# A helical minibinder for a Hymenobacter ester cyclase

The binder covers a stretch of β-strands on the ester cyclase from Hymenobacter busanensis, where nonpolar and aromatic side chains lie beside charged ones, and it reaches into the neighbouring loops.

Target sequence: MPMRPLHSTLLFRWFDEVWNQDRPDVIPALVHTEATIRGLVPDDDARGPAAFRAFYDQFRADFQDIHIEVEKVVSEDDYEVALCAVRAQHRTSGTPVSFSGLCMVHLQDGQIYEGWNHFDFGKLQEQLAPAAAMA

Starting binder, 85 residues: SDEETERIRLILKTLIEIHKSKGDEEAVEFLKRVYERIKKGGAEEAYAFFEELQKNEEARRAFLRAFKLYSELVYEALKKRFESS

Folding the sequences together gives this model.
């Protein structure tokens, strides 16, 4: 299958509709019931839309003004890889945060069947660590 | 970002090993040059590499295969550390 343009990829729709437009109702439409989603949650036994929804709800509880820019996408056959830049604001501290990552998906029947996430949560944690005492 | 660039370099390293095992000396030398280009040039060269992938179907397929293999190796390594602790 030929490479799909950025705006025609599932990953673009995923980040734009679910995350940028805050539409968690889209999750069951884009995530296969048996899907594995790795690199977002500690429990890798979780499957399907409910597993991602749990992560989504927790991230929204901790952060506001979430925006995920899909900077680049590469697609071939039933695979997509996106280069993503995340911006958000930590609710408790008010700290603006930014980090980036790579996301790969394997699609089946037009839905995410396998997902691998390589986001820099370490950089996120560094931005949230208590700041050195500032005068 | 430095982390994005590092992950791309690790995926390229995986791809280099695949081509070494096949004896594809020309591919290995090309991929080593890409690896060094990104190591020296950072995020700008990583973005340029992604633009090159958009224009070359064979390179795209090879990169996606390496990305999948890299991701599976990372997952298996994490699983082993969890089970060992």
């Amino acid at each position: 299958m030929p490479m799909r343009p950025l705006h025609s990829t599932l990953l673009f729709r995923w980040f734009d509709e679910v995350w940028n437009q805050d539409r968690p109702d889209v999750i069951p439409a884009l995530v296969h019931t048996e899907a594995t989603i790795r690199g977002l949650v500690p429990d890798d036994d979780a499957r399907g839309p409910a597993a991602f929804r749990a992560f989504y709800d927790q991230f929204r509880a901790d952060f506001q003004d979430i925006h995920i820019e899909v900077e680049k996408v590469v697609s071939e056959d039933d695979y997509e890889v996106a280069l993503c830049a995340v911006r958000a604001q930590h609710r408790t501290s008010g700290t603006p945060v930014s980090f980036s990552g790579l996301c790969m998906v394997h699609l089946q029947d037009g839905q995410i069947y396998e997902g691998w996430n390589h986001f820099d949560f370490g950089k996120l944690q560094e931005q949230l660590a208590p700041a050195a005492a500032m005068a | 970002s430095d982390e994005e660039t590092e992950r791309i370099r690790l995926i390229l390293k995986t791809l280099i090993e695949i081509h070494k095992s096949k004896g594809d000396e020309e591919a290995v030398e090309f991929l080593k040059r890409v690896y060094e280009r990104i190591k020296k040039g950072g995020a700008e060269e990583a973005y340029a590499f992604f633009e090159e992938l958009q224009k070359n179907e064979e390179a795209r397929r090879a990169f996606l295969r390496a990305f999948k293999l890299y991701s599976e190796l990372v997952y298996e390594a994490l699983k082993k550390r969890f089970e060992s602790s």

All structures and binding outcomes here are computed, with none measured in the laboratory. Each variant makes one substitution in the working design, the best so far, and is dropped unless stated otherwise.

## R60H

Q: Is R60H predicted to give the target a stronger partner than the working design?

A: No, a much weaker one. Binder Arg60, in helix 4, packs against target Met3 and Val74 and forms a salt bridge with Glu76. Histidine, shorter and mostly neutral, probably cannot replace that bridge, and the complex has no reliable pose.

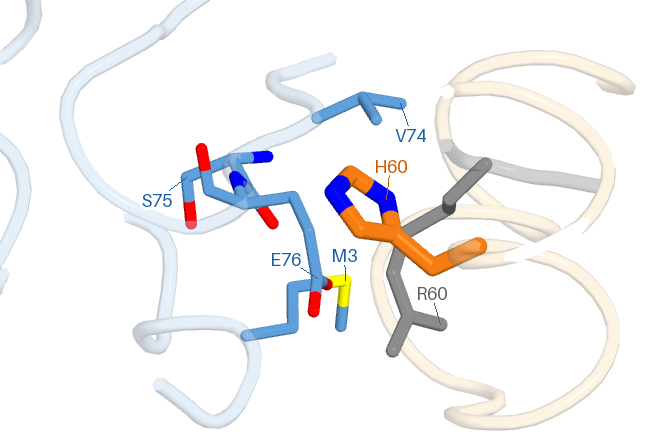
R60H on the earlier pose, with the old side chain gray, the new one orange and target Met3, Val74 and Glu76 blue. The close-ups each come from a single predicted structure, whose polar contacts are dashed; the text counts only contacts that most of the models share.

## Y47F

Q: Is Y47F a gain or a loss for predicted binding?

A: Seemingly a loss. Binder Tyr47, in helix 3, rests on target Glu71 and Leu83 and hydrogen-bonds to Glu71. The variant's placement is uncertain, suggesting that the ring needs its hydroxyl.

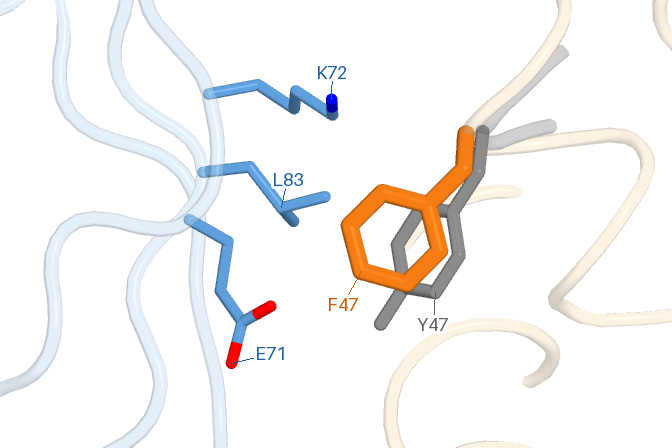
Y47F near target Glu71, Lys72 and Leu83.

## E51L

Q: Is modelled binding gained or reduced with E51L?

A: Greatly reduced. Binder Glu51, in helix 3, lies against target Lys72 in a salt bridge. Leucine cannot pair with that charge, which may be why no convincing complex emerges.

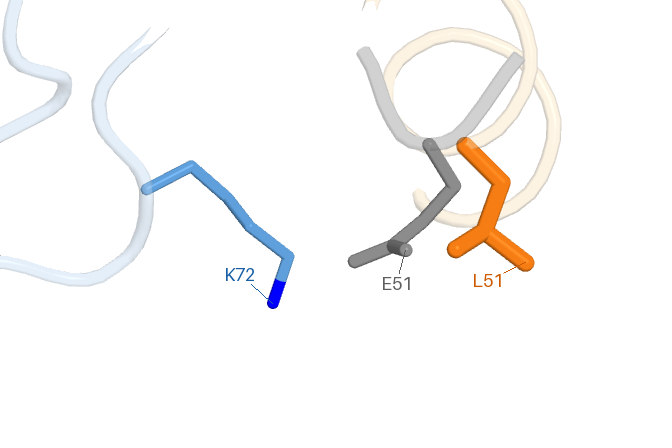
E51L beside target Lys72.

## R60Y

Q: Does the R60Y variant lose predicted affinity?

A: Yes, a great deal, and its pose is unresolved. Tyrosine offers surface for packing but, like histidine, lacks arginine's flexible reach and dependable charge toward target Glu76.

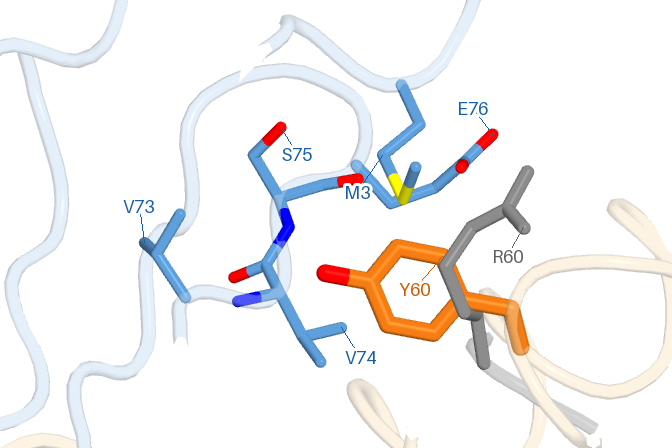
R60Y on the earlier pose, near target Met3, Val74 and Glu76.

## R60T

Q: What binding outcome is expected from R60T?

A: A steep decline, without a trustworthy pose. Small, neutral threonine fails as the rings do, so the common cause is probably the missing arginine and its bridge to target Glu76.

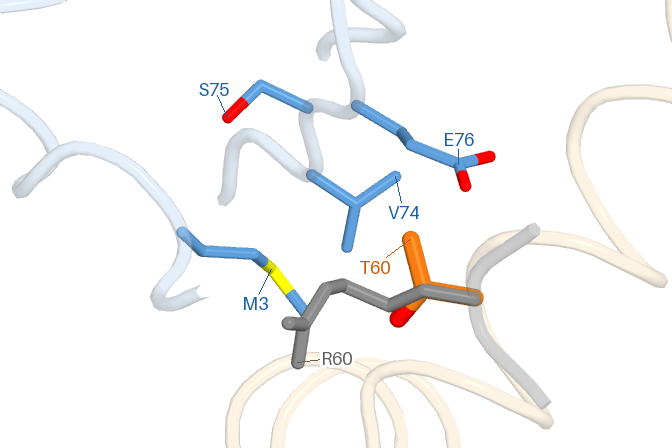
R60T near target Met3, Val74 and Glu76.

## S71E

Q: Is S71E predicted to bind better than the working design, worse or the same?

A: Far worse. Binder Ser71, in helix 4, tucks against target Trp116 and hydrogen-bonds to His118. Glutamate may be too large for this spot, and the variant finds no settled position.

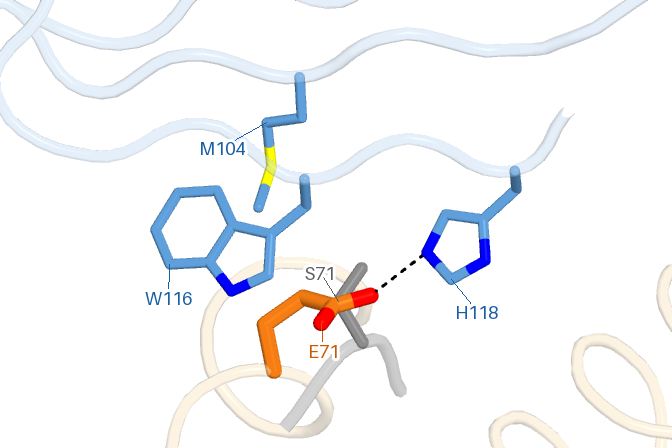
S71E near target Trp116 and His118.

## F67I

Q: Does F67I make a stronger partner in the model?

A: No, a far weaker one, with doubtful docking. Binder Phe67, in helix 4, spans target Val81, Leu102, Met104 and His118. Isoleucine is also nonpolar, but likely cannot cover this patch as a flat ring does.

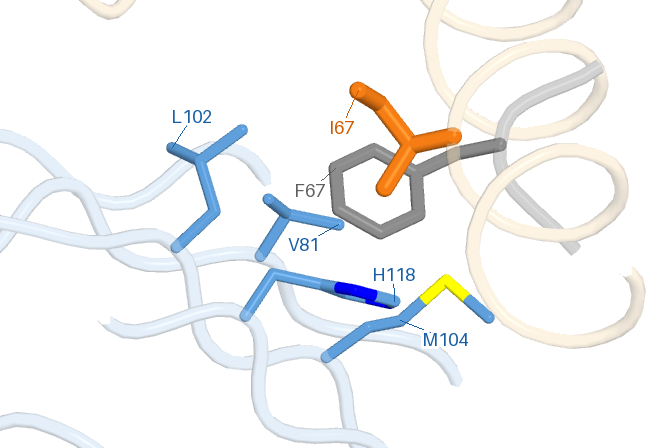
F67I among target Val81, Leu102, Met104 and His118.

## F50M

Q: Does F50M count as a computed gain or loss for binding?

A: Seemingly a loss. Binder Phe50, in helix 3, packs on target Lys72, Val74 and Val81. Flexible methionine yields no dependable pose, hinting that the ring's shape matters.

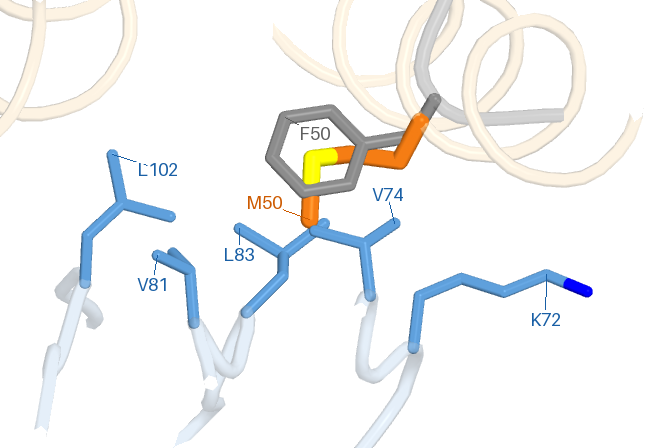
F50M near target Lys72, Val74 and Val81.

## F50D

Q: Is predicted binding gained or reduced with F50D?

A: Reduced, with the pose again uncertain. Aspartate could in principle pair with target Lys72, but it presumably suits the valines poorly and, like methionine, gives up the ring.

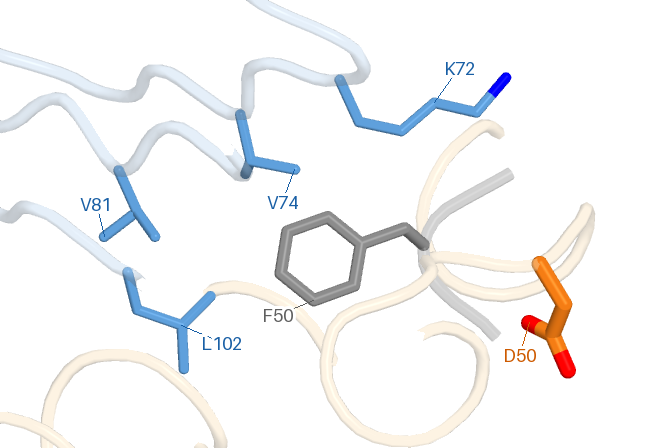
F50D on the earlier pose, near target Lys72, Val74 and Val81.

## Q54F

Q: Is the Q54F variant expected to lose affinity?

A: Yes, heavily. Binder Gln54, in helix 3, touches only target Met3. Phenylalanine gives no credible complex, perhaps because it has no polar group, though that contact explains little.

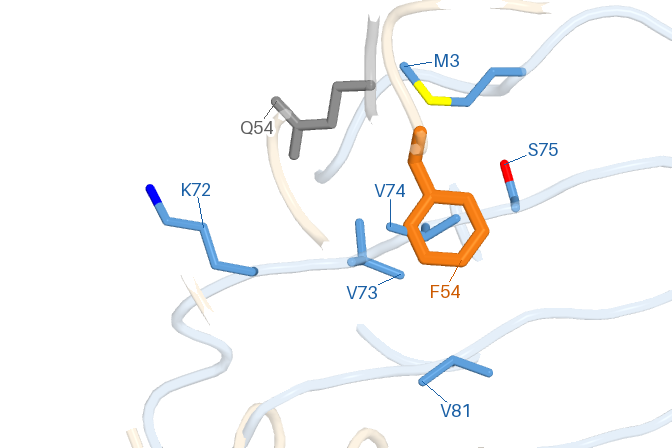
Q54F on the earlier pose, near target Met3, Val73 and Val74.

## Q54N

Q: What outcome does the model anticipate for Q54N?

A: An improvement. Binder Asn54 keeps the contact with target Met3 and adds a hydrogen bond to the backbone of Val73; the shorter amide seems better placed for it. Although binder Glu51 stops packing on target Lys72, Q54N joins the working design.

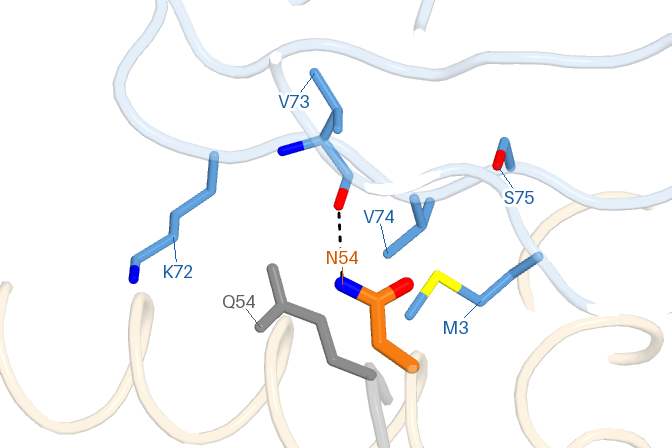
Q54N near target Met3 and Val73.

## S71L

Q: Is modelled binding better, worse or the same with S71L?

A: Much worse, with no secure pose. Leucine cannot make serine's hydrogen bond to target His118. Since glutamate also fails, space beside target Trp116 is probably tight.

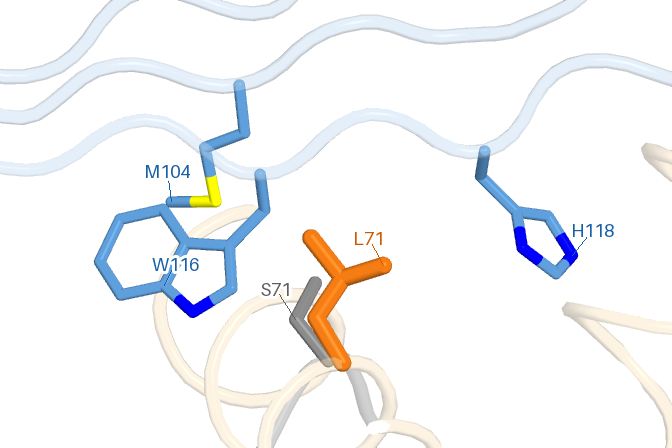
S71L near target Trp116 and His118.

## N54Y

Q: Should N54Y give the target a stronger partner, by prediction?

A: Yes, a stronger one. Binder Tyr54 retains the Met3 contact and the backbone hydrogen bond to Val73, and adds packing on target Lys72, Val73 and Val74. Given phenylalanine's failure, the hydroxyl looks essential to using a ring here.

Elsewhere, binder Tyr35 and Phe50 reach target Leu102, and Ala46 meets Leu83. Binder Glu3 and Glu4 no longer sit near the like charges of target Asp120 and Glu71, though Glu4 also leaves Leu83. N54Y is carried forward.

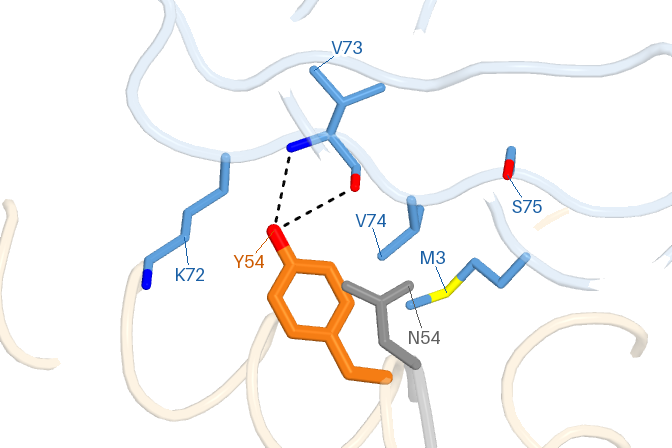
N54Y near target Met3, Lys72, Val73 and Val74.

## L64P

Q: Is L64P a predicted gain or loss for binding?

A: Seemingly a severe loss. Binder Leu64 packs on target Glu76, Tyr79 and Val81. Proline likely removes that packing and distorts helix 4, and the variant cannot be placed reliably.

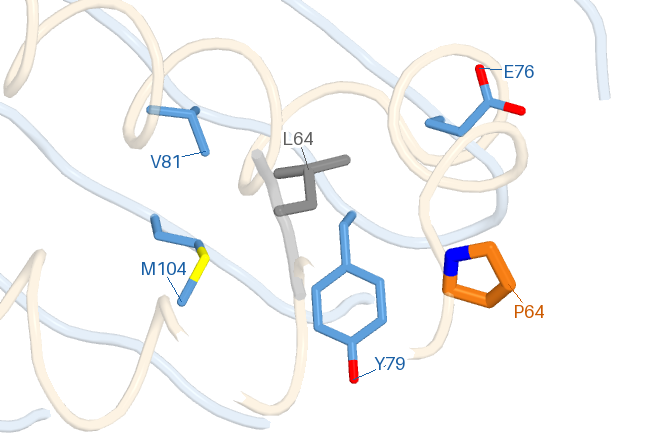
L64P on the earlier pose, near target Glu76, Tyr79 and Val81.

## R7Y

Q: Is computed binding gained or reduced with R7Y?

A: Sharply reduced. Binder Arg7, in helix 1, has no persistent contact in the working design. Tyr7 packs on target Gly101, His118, Phe119 and Asp120 and hydrogen-bonds to the backbone of His118 and Phe119. However, binder Tyr35 and Ala46 lose target Leu102 and Leu83, and binder Glu4 again approaches the like-charged target Glu71. These changes may outweigh the additions.

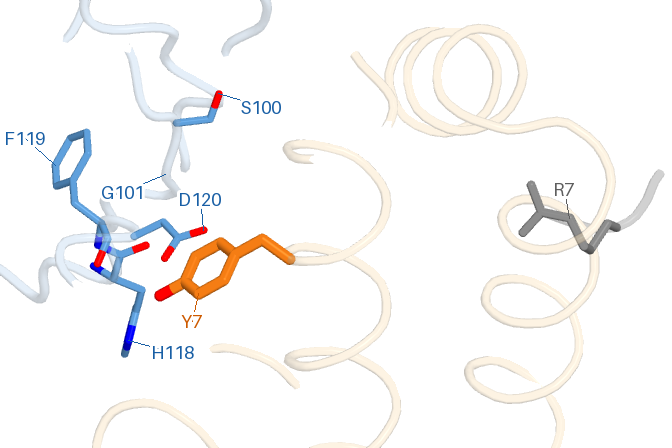
R7Y, with the old binder laid onto the new pose, near target Gly101, His118, Phe119 and Asp120.

## L78K

Q: Does L78K cost the binder predicted affinity?

A: Yes, a lot. Binder Leu78, in helix 4, makes no lasting target contact. Lysine bridges to target Asp44 and hydrogen-bonds to the Val41 backbone, but binder Tyr35 and Ala46 lose their contacts, Tyr47 leaves target Lys72, and Glu4 nears target Glu71. The new bonds may pull the binder from a better seat.

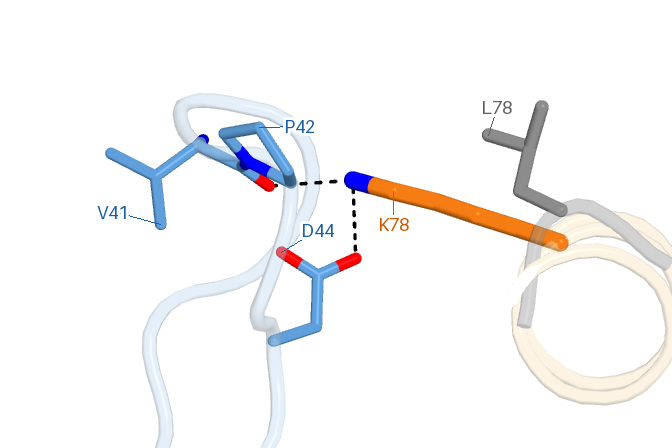
L78K near target Val41 and Asp44.

## F63M

Q: What is F63M expected to do to binding?

A: Cause a large decline, leaving the pose in doubt. Binder Phe63, in helix 4, touches only target Val81. That hardly explains the effect; the ring may also brace the binder's own helices.

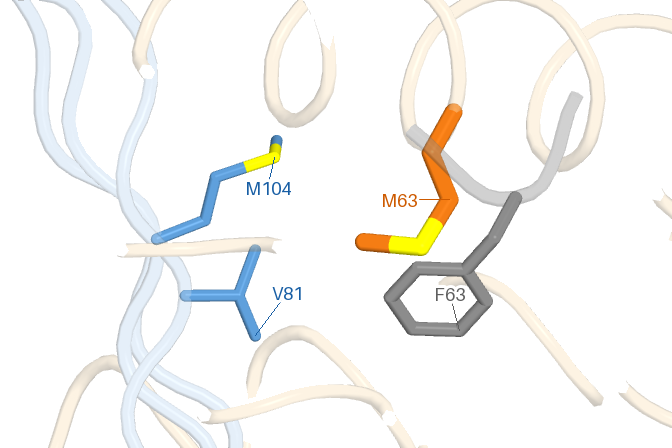
F63M on the earlier pose, near target Val81 and Met104.

## F82K

Q: Does the model rate F82K's binding better, worse or the same?

A: Far worse. Binder Phe82, late in helix 4, has no stable target contact. Lysine gains a salt bridge with target Asp44 and a hydrogen bond to the Pro42 backbone. Meanwhile binder Tyr35 and Phe50 lose target Leu102, and Ala46 loses Leu83, plausibly a poor trade.

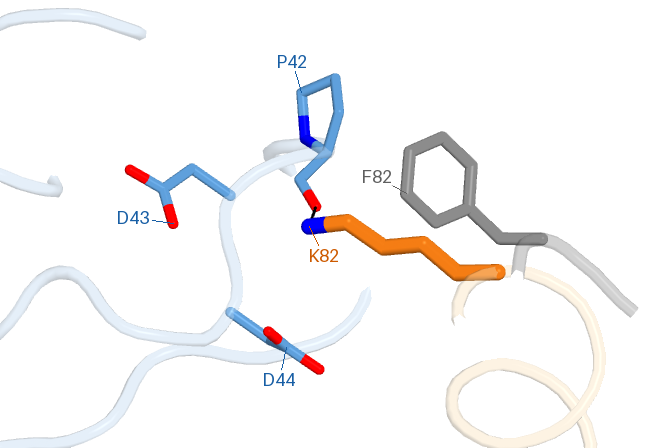
F82K near target Pro42 and Asp44.

## The resulting design

The best design differs from the start only by Q54Y, reached through asparagine. It is predicted to bind far better, with a confidently modelled interface.

Final binder: SDEETERIRLILKTLIEIHKSKGDEEAVEFLKRVYERIKKGGAEEAYAFFEELYKNEEARRAFLRAFKLYSELVYEALKKRFESS

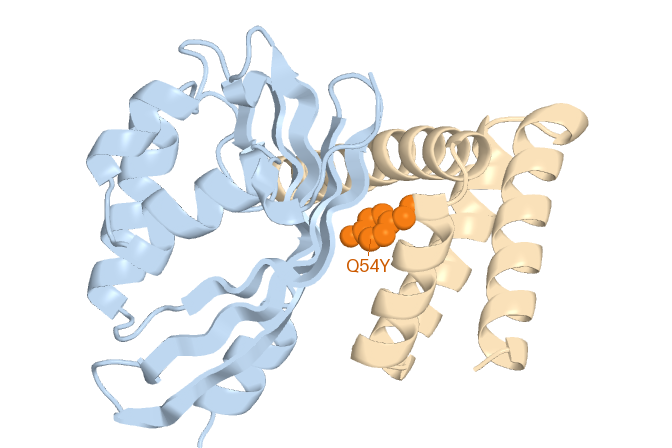
The final complex, with the target pale blue, the binder pale orange and the changed side chain as orange spheres.

## What this target wants

The predictions favor an interface carried by helices 3 and 4, with binder Phe50, Phe63, Leu64 and Phe67 covering the nonpolar strand surface around target Val74, Val81 and Leu102. Tyrosine is preferred at binder positions 47 and 54, where it both packs and hydrogen-bonds, to target Glu71 and the Val73 backbone respectively. Charges should complement the target's, with binder Glu51 facing Lys72 and Arg60 facing Glu76. Binder position 71 favors small, polar serine beside target Trp116 and His118.

The models argue against removing those hydroxyls or charges, trading the rings for aliphatic side chains, and putting proline within helix 4. They also disfavor the outlying contacts made by binder Tyr7, Lys78 or Lys82, each of which comes with lost packing on target Leu83 and Leu102.